The starting design was a 68-residue helical minibinder against a DUF2493 domain-containing protein from Actinomycetes. None of the binders described here was made or assayed; their structures and effects on binding are predictions.

Target sequence: MSDFRRVLVTGSRTWDDEERVAGALLEVRDDALRDGAGGIVVVHGARPEGPDAQASGWCAANGVPVEAHPADRETFGHEAEHVRDQRMVSAGADLCLVFAGPCTSVRCRRPKPHTSHDANACAALASEAGIPVRRWTA

Starting design: MSPEYWNKLSPAEQRVVTVMSKLREQFLEVVRQELIAEGVSPEEAEAKSIDDYSDDDFDAYVEYVKEQ

Here is the predicted structure of the unmutated complex.
Amino acid sequence: MSDFRRVLVTGSRTWDDEERVAGALLEVRDDALRDGAGGIVVVHGARPEGPDAQASGWCAANGVPVEAHPADRETFGHEAEHVRDQRMVSAGADLCLVFAGPCTSVRCRRPKPHTSHDANACAALASEAGIPVRRWTA
Amino acid sequence: MSPEYWNKLSPAEQRVVTVMSKLREQFLEVVRQELIAEGVSPEEAEAKSIDDYSDDDFDAYVEYVKEQ
């Protein structure tokens, strides 16, 4: 097998629809296999909850490799997640899946409901790098 | 930033840190001015730090600035 398709997963840490994450990953893996790839590798930010955790659970259950990128808060402080997101995007991906829950910011003045802003940060970097982005909302 | 942290970053990551650090300072100043306008004392407004606001609050500010 020459290549595994790299699938970057991101989204709101409050995302709780595990079936939607599983369904999206099944579809993308099936597409990759149909296109002749050896499978997928799921790339994510190693958060202990939300789509990162849900994707890791699905990958473990389905024998799919994970490339995890934990944020290094000891080294980078408040910028750790931005550094980690840039590193994931720079490592490259063939597709980015975003699972966006509702905004809960008390300071945000945009009309509610709208998607949370933490779901958008990594997706914006991926889009700027030319990575195709698919988005699910709650 | 200390040279130790800086040397661990790629050029793209260095740019992200530089931009985001500046945006955090601007975000805090905007919040402080809003608090003062709402009647909070200048001393209490100046005591606010980035730790008093969620990551989602800051990320919303970043999106707003990019859309301008």
């Amino acid at each position: 097998m020459s290549d595994f398709r790299r699938v970057l997963v991101t989204g709101s840490r409050t995302w709780d629809d595990e079936e939607r994450v599983a369904g999206a990953l099944l579809e993308v893996r099936d597409d990759a296999l149909r296109d002749g790839a050896g499978g997928i590798v799921v790339v994510h930010g190693a958060r202990p909850e939300g789509p990162d955790a849900q994707a890791s659970g699905w990958c473990a259950a389905n024998g799919v490799p994970v490339e995890a990128h934990p944020a290094d808060r000891e080294t980078f402080g408040h910028e750790a997640e931005h550094v980690r997101d840039q590193r994931m995007v720079s490592a490259g991906a063939d597709l980015c899946l975003v699972f966006a829950g509702p905004c809960t910011s008390v300071r945000c003045r945009r009309p509610k409901p709208h998607t949370s802003h933490d779901a958008n940060a990594c997706a914006a970097l991926a889009s700027e790098a030319g990575i195709p982005v698919r988005r699910w909302t709650a | 930033m200390s040279p130790e942290y800086w040397n661990k970053l790629s050029p793209a990551e260095q740019r992200v840190v530089t931009v985001m650090s500046k945006l955090r300072e601007q975000f805090l100043e905007v919040v402080r001015q809003e608090l003062i306008a709402e009647g909070v004392s200048p001393e209490e407004a100046e005591a606010k730090s980035i730790d008093d606001y969620s990551d989602d609050d800051f990320d919303a500010y970043v999106e707003y600035v990019k859309e301008q």

The binder sat mainly on its second and fourth helices. Helix 2 lay along the target's His78 to Arg87 stretch, with binder Val16 and Met20 against target His82 and binder Arg24 paired with target Glu79. The acidic helix 4 faced the target's Ser105 to Asn120 region, which includes an arginine-rich loop. Near the binder's N-terminus, Tyr5 and Leu9 rested on target Thr75 and Phe76.

## Variant 1: E13D

E13D, in helix 2, improved the modelled interface and became the baseline. Binder Glu13 had formed a salt bridge with target Arg87 while lying against Val83, Gln86 and Arg87. Aspartate, one methylene shorter, kept only the salt bridge. Binder Ala12 left target Gln86, but binder Met1, Val16 and Val17 gained contact with target Thr75, Val83 and Phe76, respectively. The shorter acid may have let its neighbours settle closer.

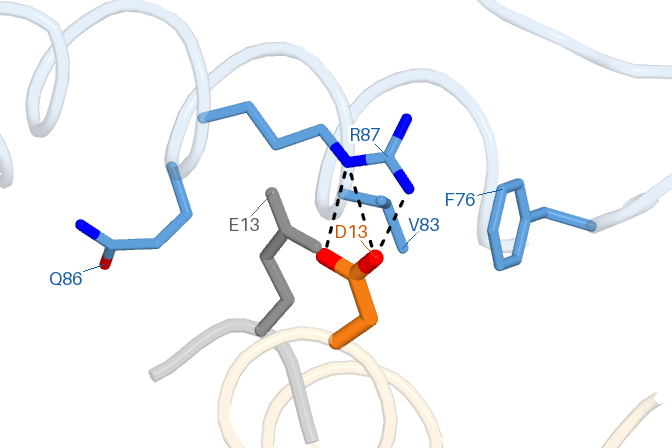
E13D, with the old side chain in gray, the new one in orange, and target Phe76, Val83, Gln86 and Arg87 in blue. In every panel, a dashed line is a polar contact in that particular model; the text follows the consensus of the predictions, so the two can differ.

## Variant 2: D55S

D55S, in helix 4, was predicted to boost binding and was kept. Binder Asp55 had paired with target Arg13 but also sat near the negative charge of target Glu81. Serine held Arg13 through a hydrogen bond instead. Relief of the repulsion probably outweighed losing the salt bridge and the contact between binder Met20 and target Glu79.

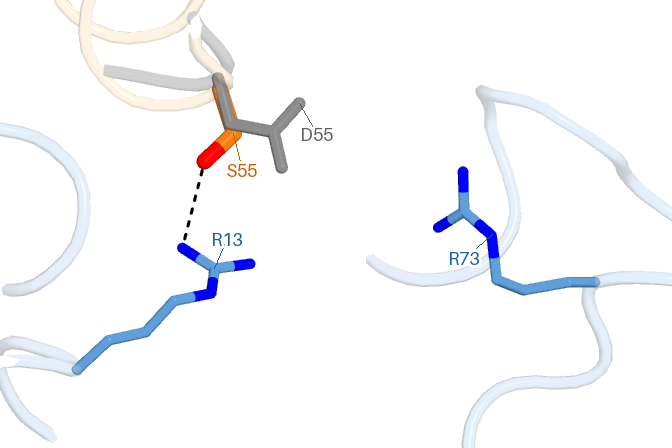
D55S beside target Arg13 and Arg73.

## Variant 3: V16I

V16I, in helix 2, underperformed the baseline in silico and was dropped. Isoleucine touched the same target residues as valine: His82, Val83 and Gln86. The contacts do not explain the difference, though the extra carbon may have crowded a site that valine already filled.

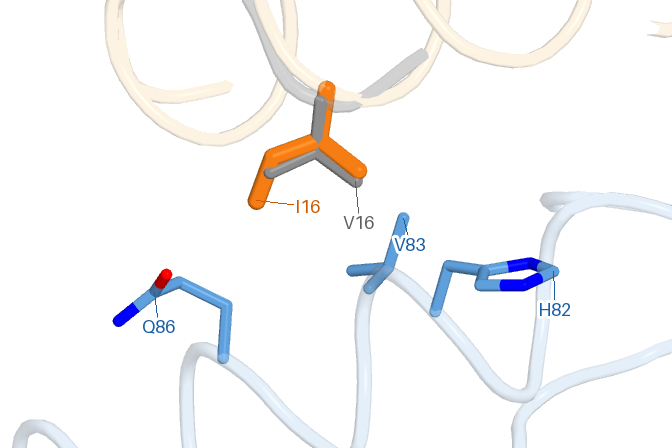
V16I against target His82, Val83 and Gln86.

## Variant 4: D57Y, A60S and E63R

Together, D57Y, A60S and E63R were predicted to destabilize the complex severely, and the baseline stood. The variant could not be placed reliably on the target. In helix 4, Asp57 had hydrogen-bonded to target Ser105 and the Val106 backbone, Ala60 had nestled against target Cys108 and His117, and Glu63 had paired with target Arg110. An arginine facing Arg110 would plausibly be repelled, but no mutation was examined alone.

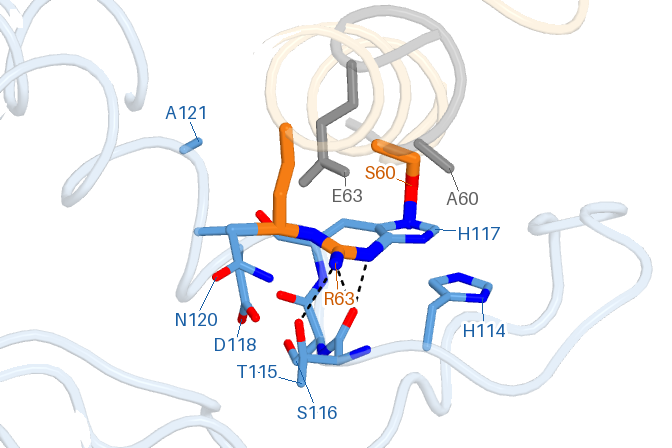
E63R and A60S near target His114 to Asp118, Asn120 and Ala121.

## Variant 5: V17Y and F27E

With V17Y and F27E, both in helix 2, the modelled interface deteriorated sharply, and the pair was set aside. Binder Val17 had touched target Phe76, and binder Phe27 had lain against target Arg107. One mutation added an aromatic ring and the other replaced a ring with a charge. No dependable bound structure emerged to show which mattered.

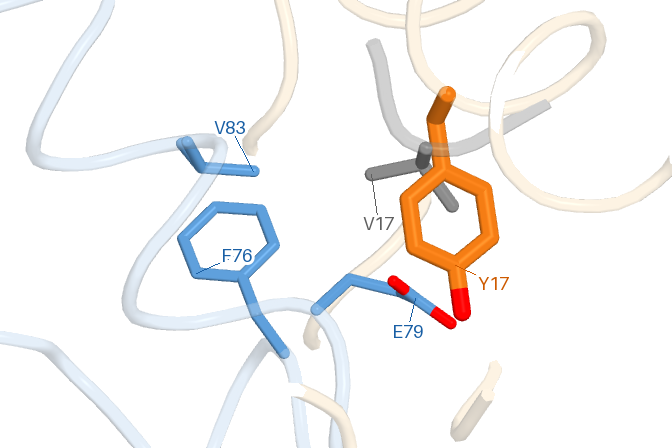
V17Y laid onto the earlier design's pose, with target Phe76, Glu79 and Val83.

## Variant 6: D51P and D57G

D51P with D57G was predicted to diminish binding greatly and was discarded. The binder's position became uncertain. Its loop residue Asp51 had only grazed target His78, whereas its Asp57 had engaged target Ser105, Val106 and Arg107. Glycine removes the carboxylate and favors helices poorly, while proline restricts the backbone, so either could have disturbed the approach to helix 4.

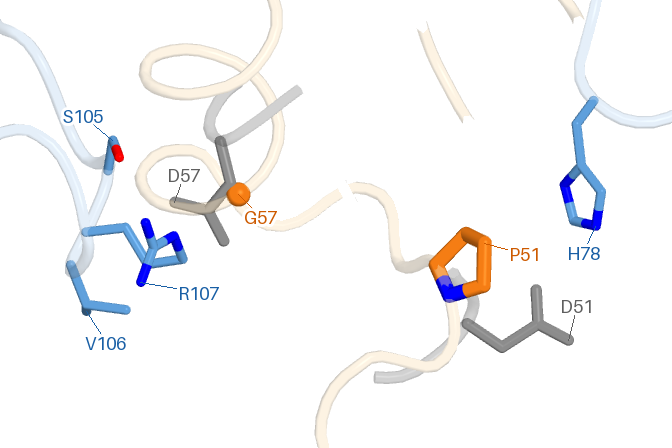
D57G and D51P overlaid on the earlier pose, with target His78, Ser105, Val106 and Arg107.

## Variant 7: E34Q and A60S

The combination of E34Q and A60S underperformed in silico and was not retained. Binder Glu34, in helix 2, had formed salt bridges with target Arg107 and Arg109; neutral glutamine offered only a hydrogen bond to Arg107. Binder Ser60 kept alanine's contacts with target Cys108 and His117. The lost charge pairing is the more visible explanation, although a cost from serine cannot be excluded.

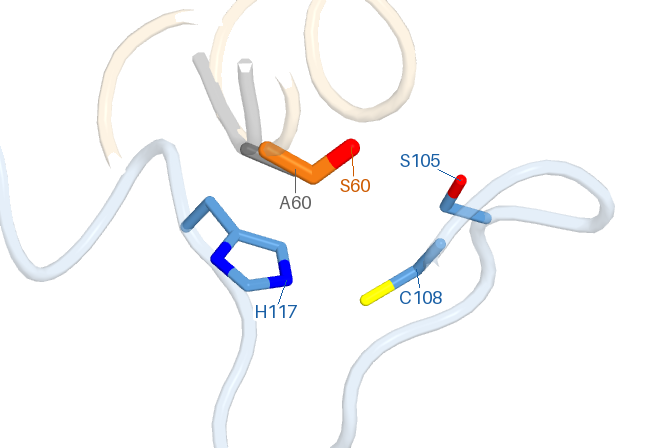
A60S beside target Ser105, Cys108 and His117.

## Variant 8: S21N

S21N, in helix 2, made the modelled interface deteriorate markedly and was rejected. Serine had scarcely reached target Glu79. Asparagine lay against it, while across the interface binder Ala60 lost contact with target Cys108. A larger side chain here may have shifted how the whole binder sat.

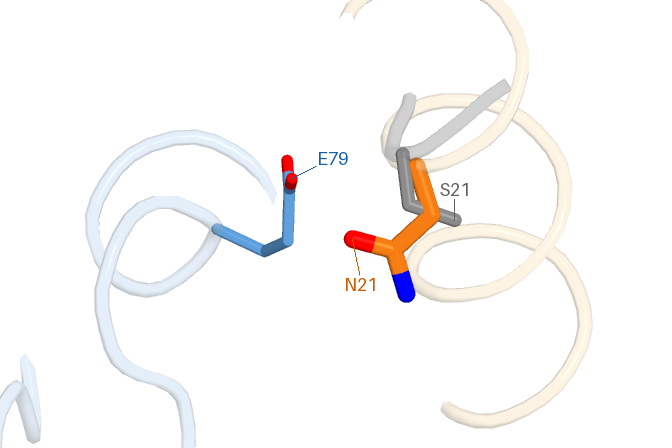
S21N next to target Glu79.

## Variant 9: D56E and D59N

D56E and D59N, both in helix 4, were predicted to stabilize the complex and entered the baseline. Binder Asp56 had touched target Ser116 and His117 and hydrogen-bonded to the backbone of His117 and Asp118. The longer glutamate kept these contacts and reached target Cys103, Thr104 and Ser105. It added hydrogen bonds to Ser116, to the Thr104 backbone and, through its own backbone, to Asp118, whose like charge remained close.

Binder Asn59 preserved aspartate's hydrogen bond to target His82 and added one to Asp118, which also gained a bond from binder Ser55. An amide can donate a hydrogen bond to an acid where a carboxylate cannot, so both longer reach and better polar matching may have contributed.

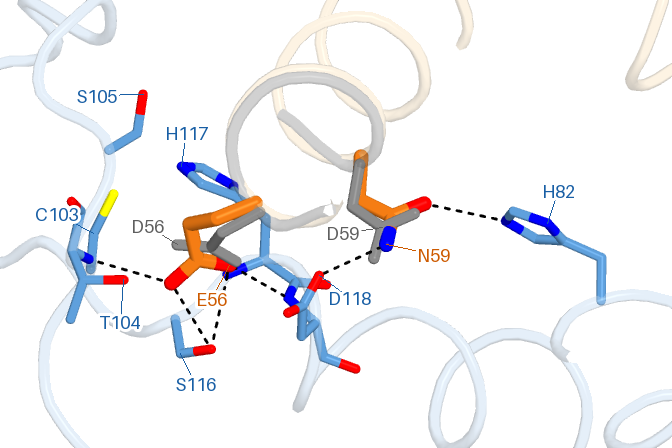
D56E and D59N among target His82, Cys103 to Ser105, and Ser116 to Asp118.

## Variant 10: R24Q

R24Q was predicted to diminish binding, so arginine stayed. From helix 2, Arg24 had stretched across target His78 and Glu79, hydrogen-bonding to the backbone of the former and forming a salt bridge with the latter. Glutamine made only glancing contact with either, apparently lacking the necessary length and charge.

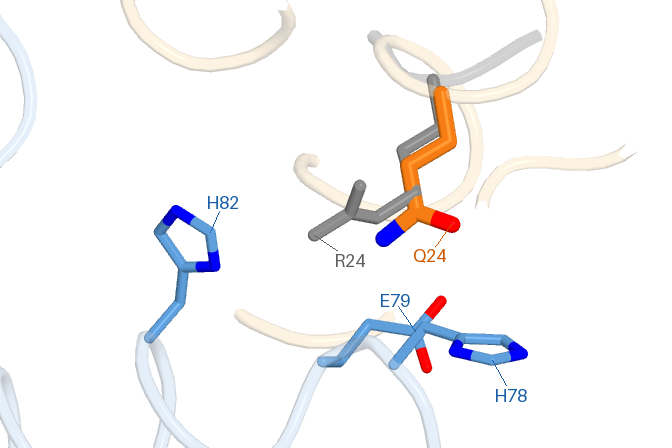
R24Q facing target His78, Glu79 and His82.

## Variant 11: V17Y, I50F and E63D

The variant carrying V17Y, I50F and E63D outperformed the baseline in silico and replaced it. Binder Tyr17 kept valine's contact with target Phe76 and extended to Glu79. In the binder's loop, Phe50 took over from isoleucine against target His78, offering an aromatic partner for that ring. Binder Asp63 retained the hydrogen bonds to target His117 and Asn120 but gave up the salt bridge to Arg110.

Elsewhere, binder Asp13 gained contact with target Val83, binder Glu56 lost its bond to the target's Thr104 backbone, and binder Lys66 lost its salt bridge to target Glu128. No single mutation can take the credit. However, tyrosine was accommodated at position 17, which makes F27E the likelier problem in variant 5.

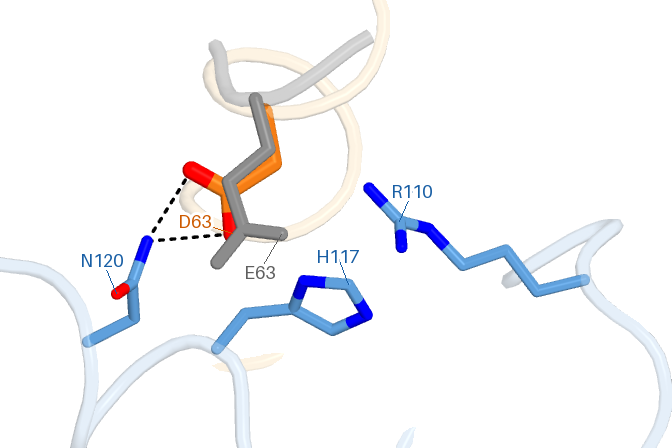
E63D with target Arg110, His117 and Asn120.

## Variant 12: S21Y

S21Y was predicted to destabilize the complex substantially and was not kept. In this baseline serine already touched target Glu79. Tyrosine did too, but binder Met20 lost its own contact with that residue. Taken with S21N, this suggested that position 21 had little room for anything larger than serine.

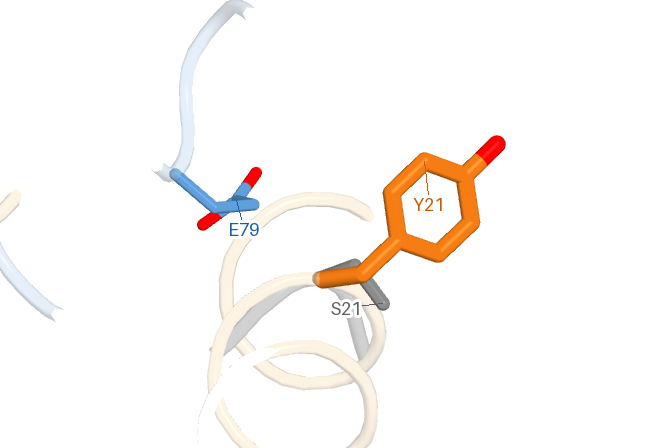
S21Y next to target Glu79.

## Variant 13: E56K and E67N

E56K with E67N underperformed by a wide margin in silico, leaving the baseline unchanged. No trustworthy binding arrangement was found. Binder Glu56 had hydrogen-bonded to target Ser116 and the His117 backbone, and binder Glu67, at the end of helix 4, had paired with target Arg110. Lysine cannot accept hydrogen bonds as a carboxylate does, and asparagine cannot form a salt bridge, so both may have cost something.

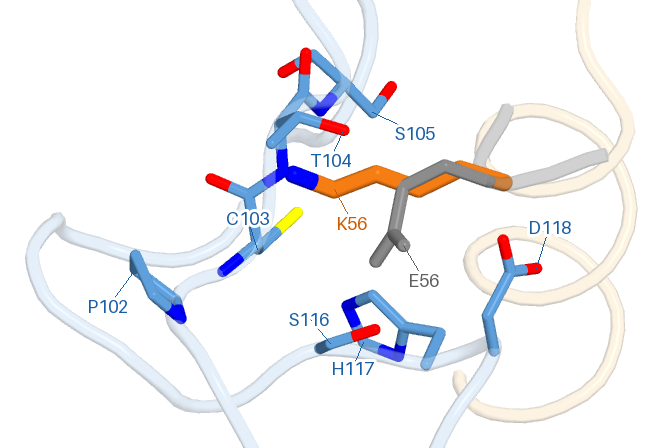
E56K superimposed on the earlier pose, with target Pro102 to Ser105 and Ser116 to Asp118.

## Variant 14: E34Y and E56Y

After E34Y and E56Y, the modelled interface deteriorated severely, and neither was carried forward. The new contacts could not be established. The mutations removed the acid paired with target Arg107 and Arg109 and the acid lodged between the target's Cys103 to Ser105 and Ser116 to Asp118 segments. Bulky, neutral rings were presumably poor substitutes at one or both sites.

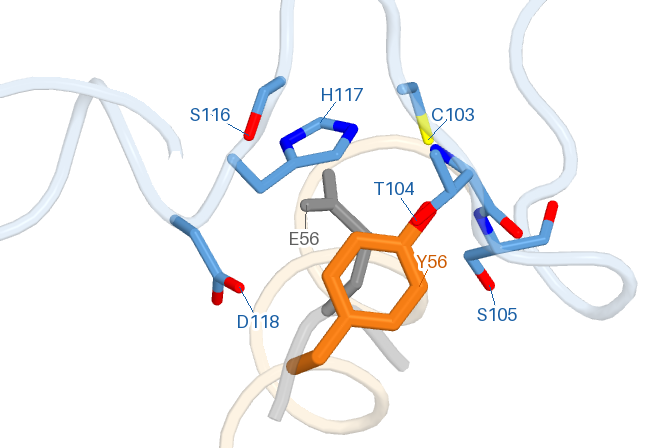
E56Y laid onto the earlier pose, with target Cys103 to Ser105 and Ser116 to Asp118.

## Variant 15: Y5K and V16K

Y5K and V16K were predicted to diminish binding steeply and were dropped. The binder had no well-defined placement. In helix 1, Tyr5 had rested on and hydrogen-bonded to target Thr75, while binder Val16 had fitted against target His82, Val83 and Gln86. A long, charged lysine seems ill suited to valine's snug site, though losing the tyrosine may also have mattered.

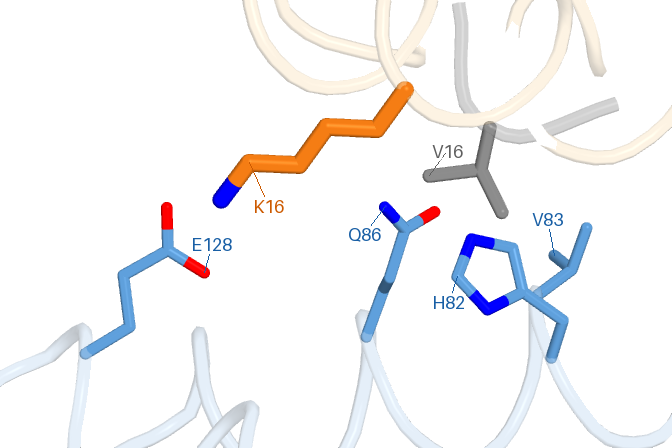
V16K with target His82, Val83, Gln86 and Glu128.

## Variant 16: M1S, F50N and D63W

Combining M1S, F50N and D63W gave a variant that underperformed in silico, and the baseline held. Binder Met1 had covered target Thr75 and Phe76, whereas serine only brushed Thr75. Binder Asn50 lost phenylalanine's contact with target His78. Binder Trp63 lay against target Arg110 and His117 but lacked aspartate's hydrogen bonds to His117 and Asn120.

The surroundings also rearranged. Target Arg107 exchanged binder Tyr53 for Phe27 and Asp52, binder Asp51 lost its hydrogen bond to target His78, and binder Arg24 lost its packing against target Glu79. The new contacts apparently did not repay the combined losses.

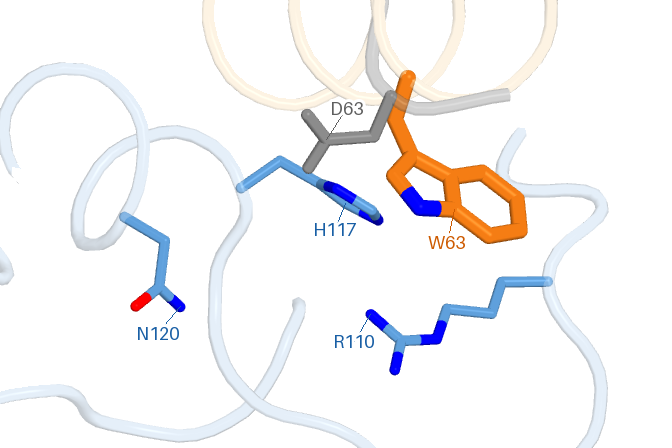
D63W beside target Arg110, His117 and Asn120.

## Variant 17: R24G and V31P

R24G plus V31P was predicted to destabilize the complex greatly and was discarded. No reliable bound pose resulted. Glycine removed the side chain that had held target His78 and Glu79, and proline replaced a valine that had touched target Arg107. Both residues tend to disrupt helices, so helix 2 itself may have suffered.

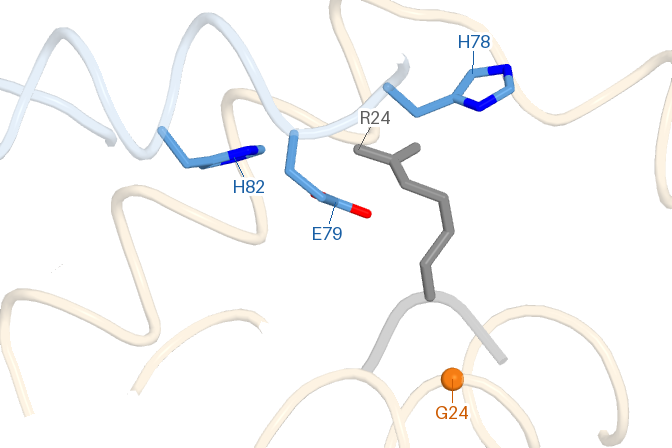
R24G overlaid on the earlier pose, with target His78, Glu79 and His82.

## Variant 18: V16G

V16G underperformed heavily in silico, so valine remained. Glycine lost contact with target Val83 and hardly reached His82 or Gln86. The effect spread along helix 2: binder Asp13 came away from target Val83, and binder Met20 and Arg24 lost their packing against target Glu79. With isoleucine also disfavored, the site appeared to suit a side chain of about valine's size.

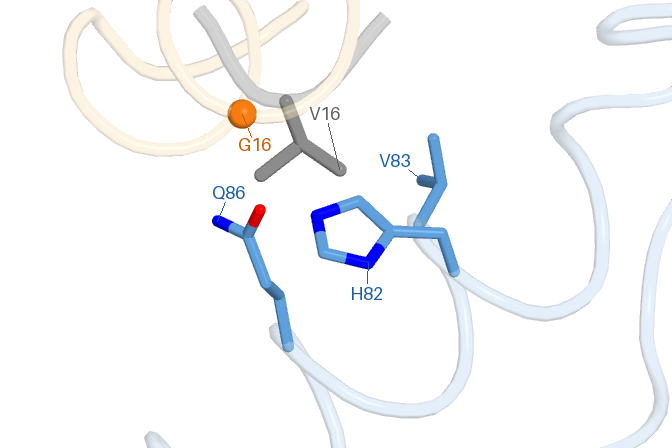
V16G opposite target His82, Val83 and Gln86.

## Variant 19: R24E

R24E was predicted to diminish binding sharply and was rejected. Glutamate still touched and hydrogen-bonded to target His78, but it put a negative charge beside target Glu79, where arginine had made a salt bridge. Binder Asp63 also lost its hydrogen bond to target Asn120. The penalty was larger than for neutral glutamine, consistent with attraction turning into repulsion.

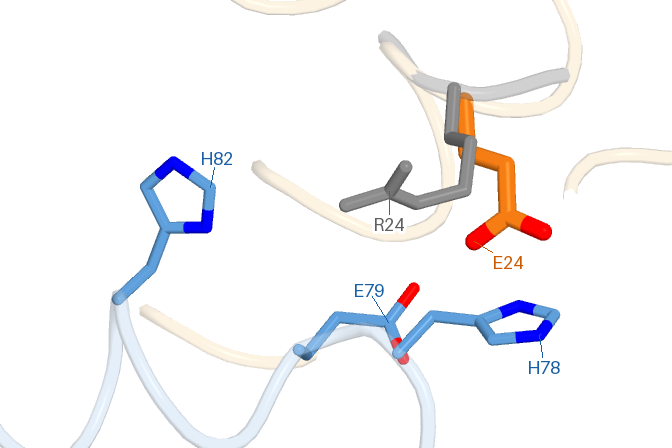
R24E facing target His78, Glu79 and His82.

## The resulting design and the target's preferences

Variant 11 was the best design overall, carrying E13D, V17Y, I50F, D55S, D56E, D59N and E63D. It far outperformed the starting design in silico, and its interface was predicted with confidence.

Final sequence: MSPEYWNKLSPADQRVYTVMSKLREQFLEVVRQELIAEGVSPEEAEAKSFDDYSSEDFNAYVDYVKEQ

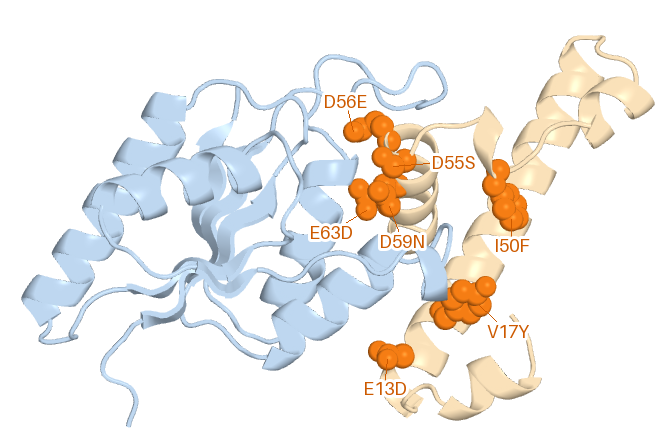
The final complex, with the target in pale blue, the binder in pale orange, and side chains that differ from the start as orange spheres.

Along the binder's helix 2, the predictions favor a short acid at 13 for target Arg87, valine at 16 against target His82, Val83 and Gln86, a small serine at 21, and arginine at 24 for target His78 and Glu79. Glutamate at 34 suited target Arg107 and Arg109, and aromatic rings at 17 and loop position 50 suited target Phe76 and His78, although these positions were only changed alongside others.

On helix 4, they favor neutral serine at 55 near the target's Arg13, Glu81 and Asp118. Combined mutations also support glutamate at 56 reaching target Ser116 and the His117 backbone, aspartate at 57 for target Ser105, asparagine at 59 for target His82 and Asp118, alanine at 60, and an acid at 63 for target His117 and Asn120.

The predictions argue most directly against enlarging binder position 21, enlarging or removing the side chain at 16, and neutralizing or reversing the charge at 24. With less certainty about individual causes, they also disfavor an acid at 27, losing the acids at 34, 56, 57 and 63, and putting glycine or proline into the contacting helices.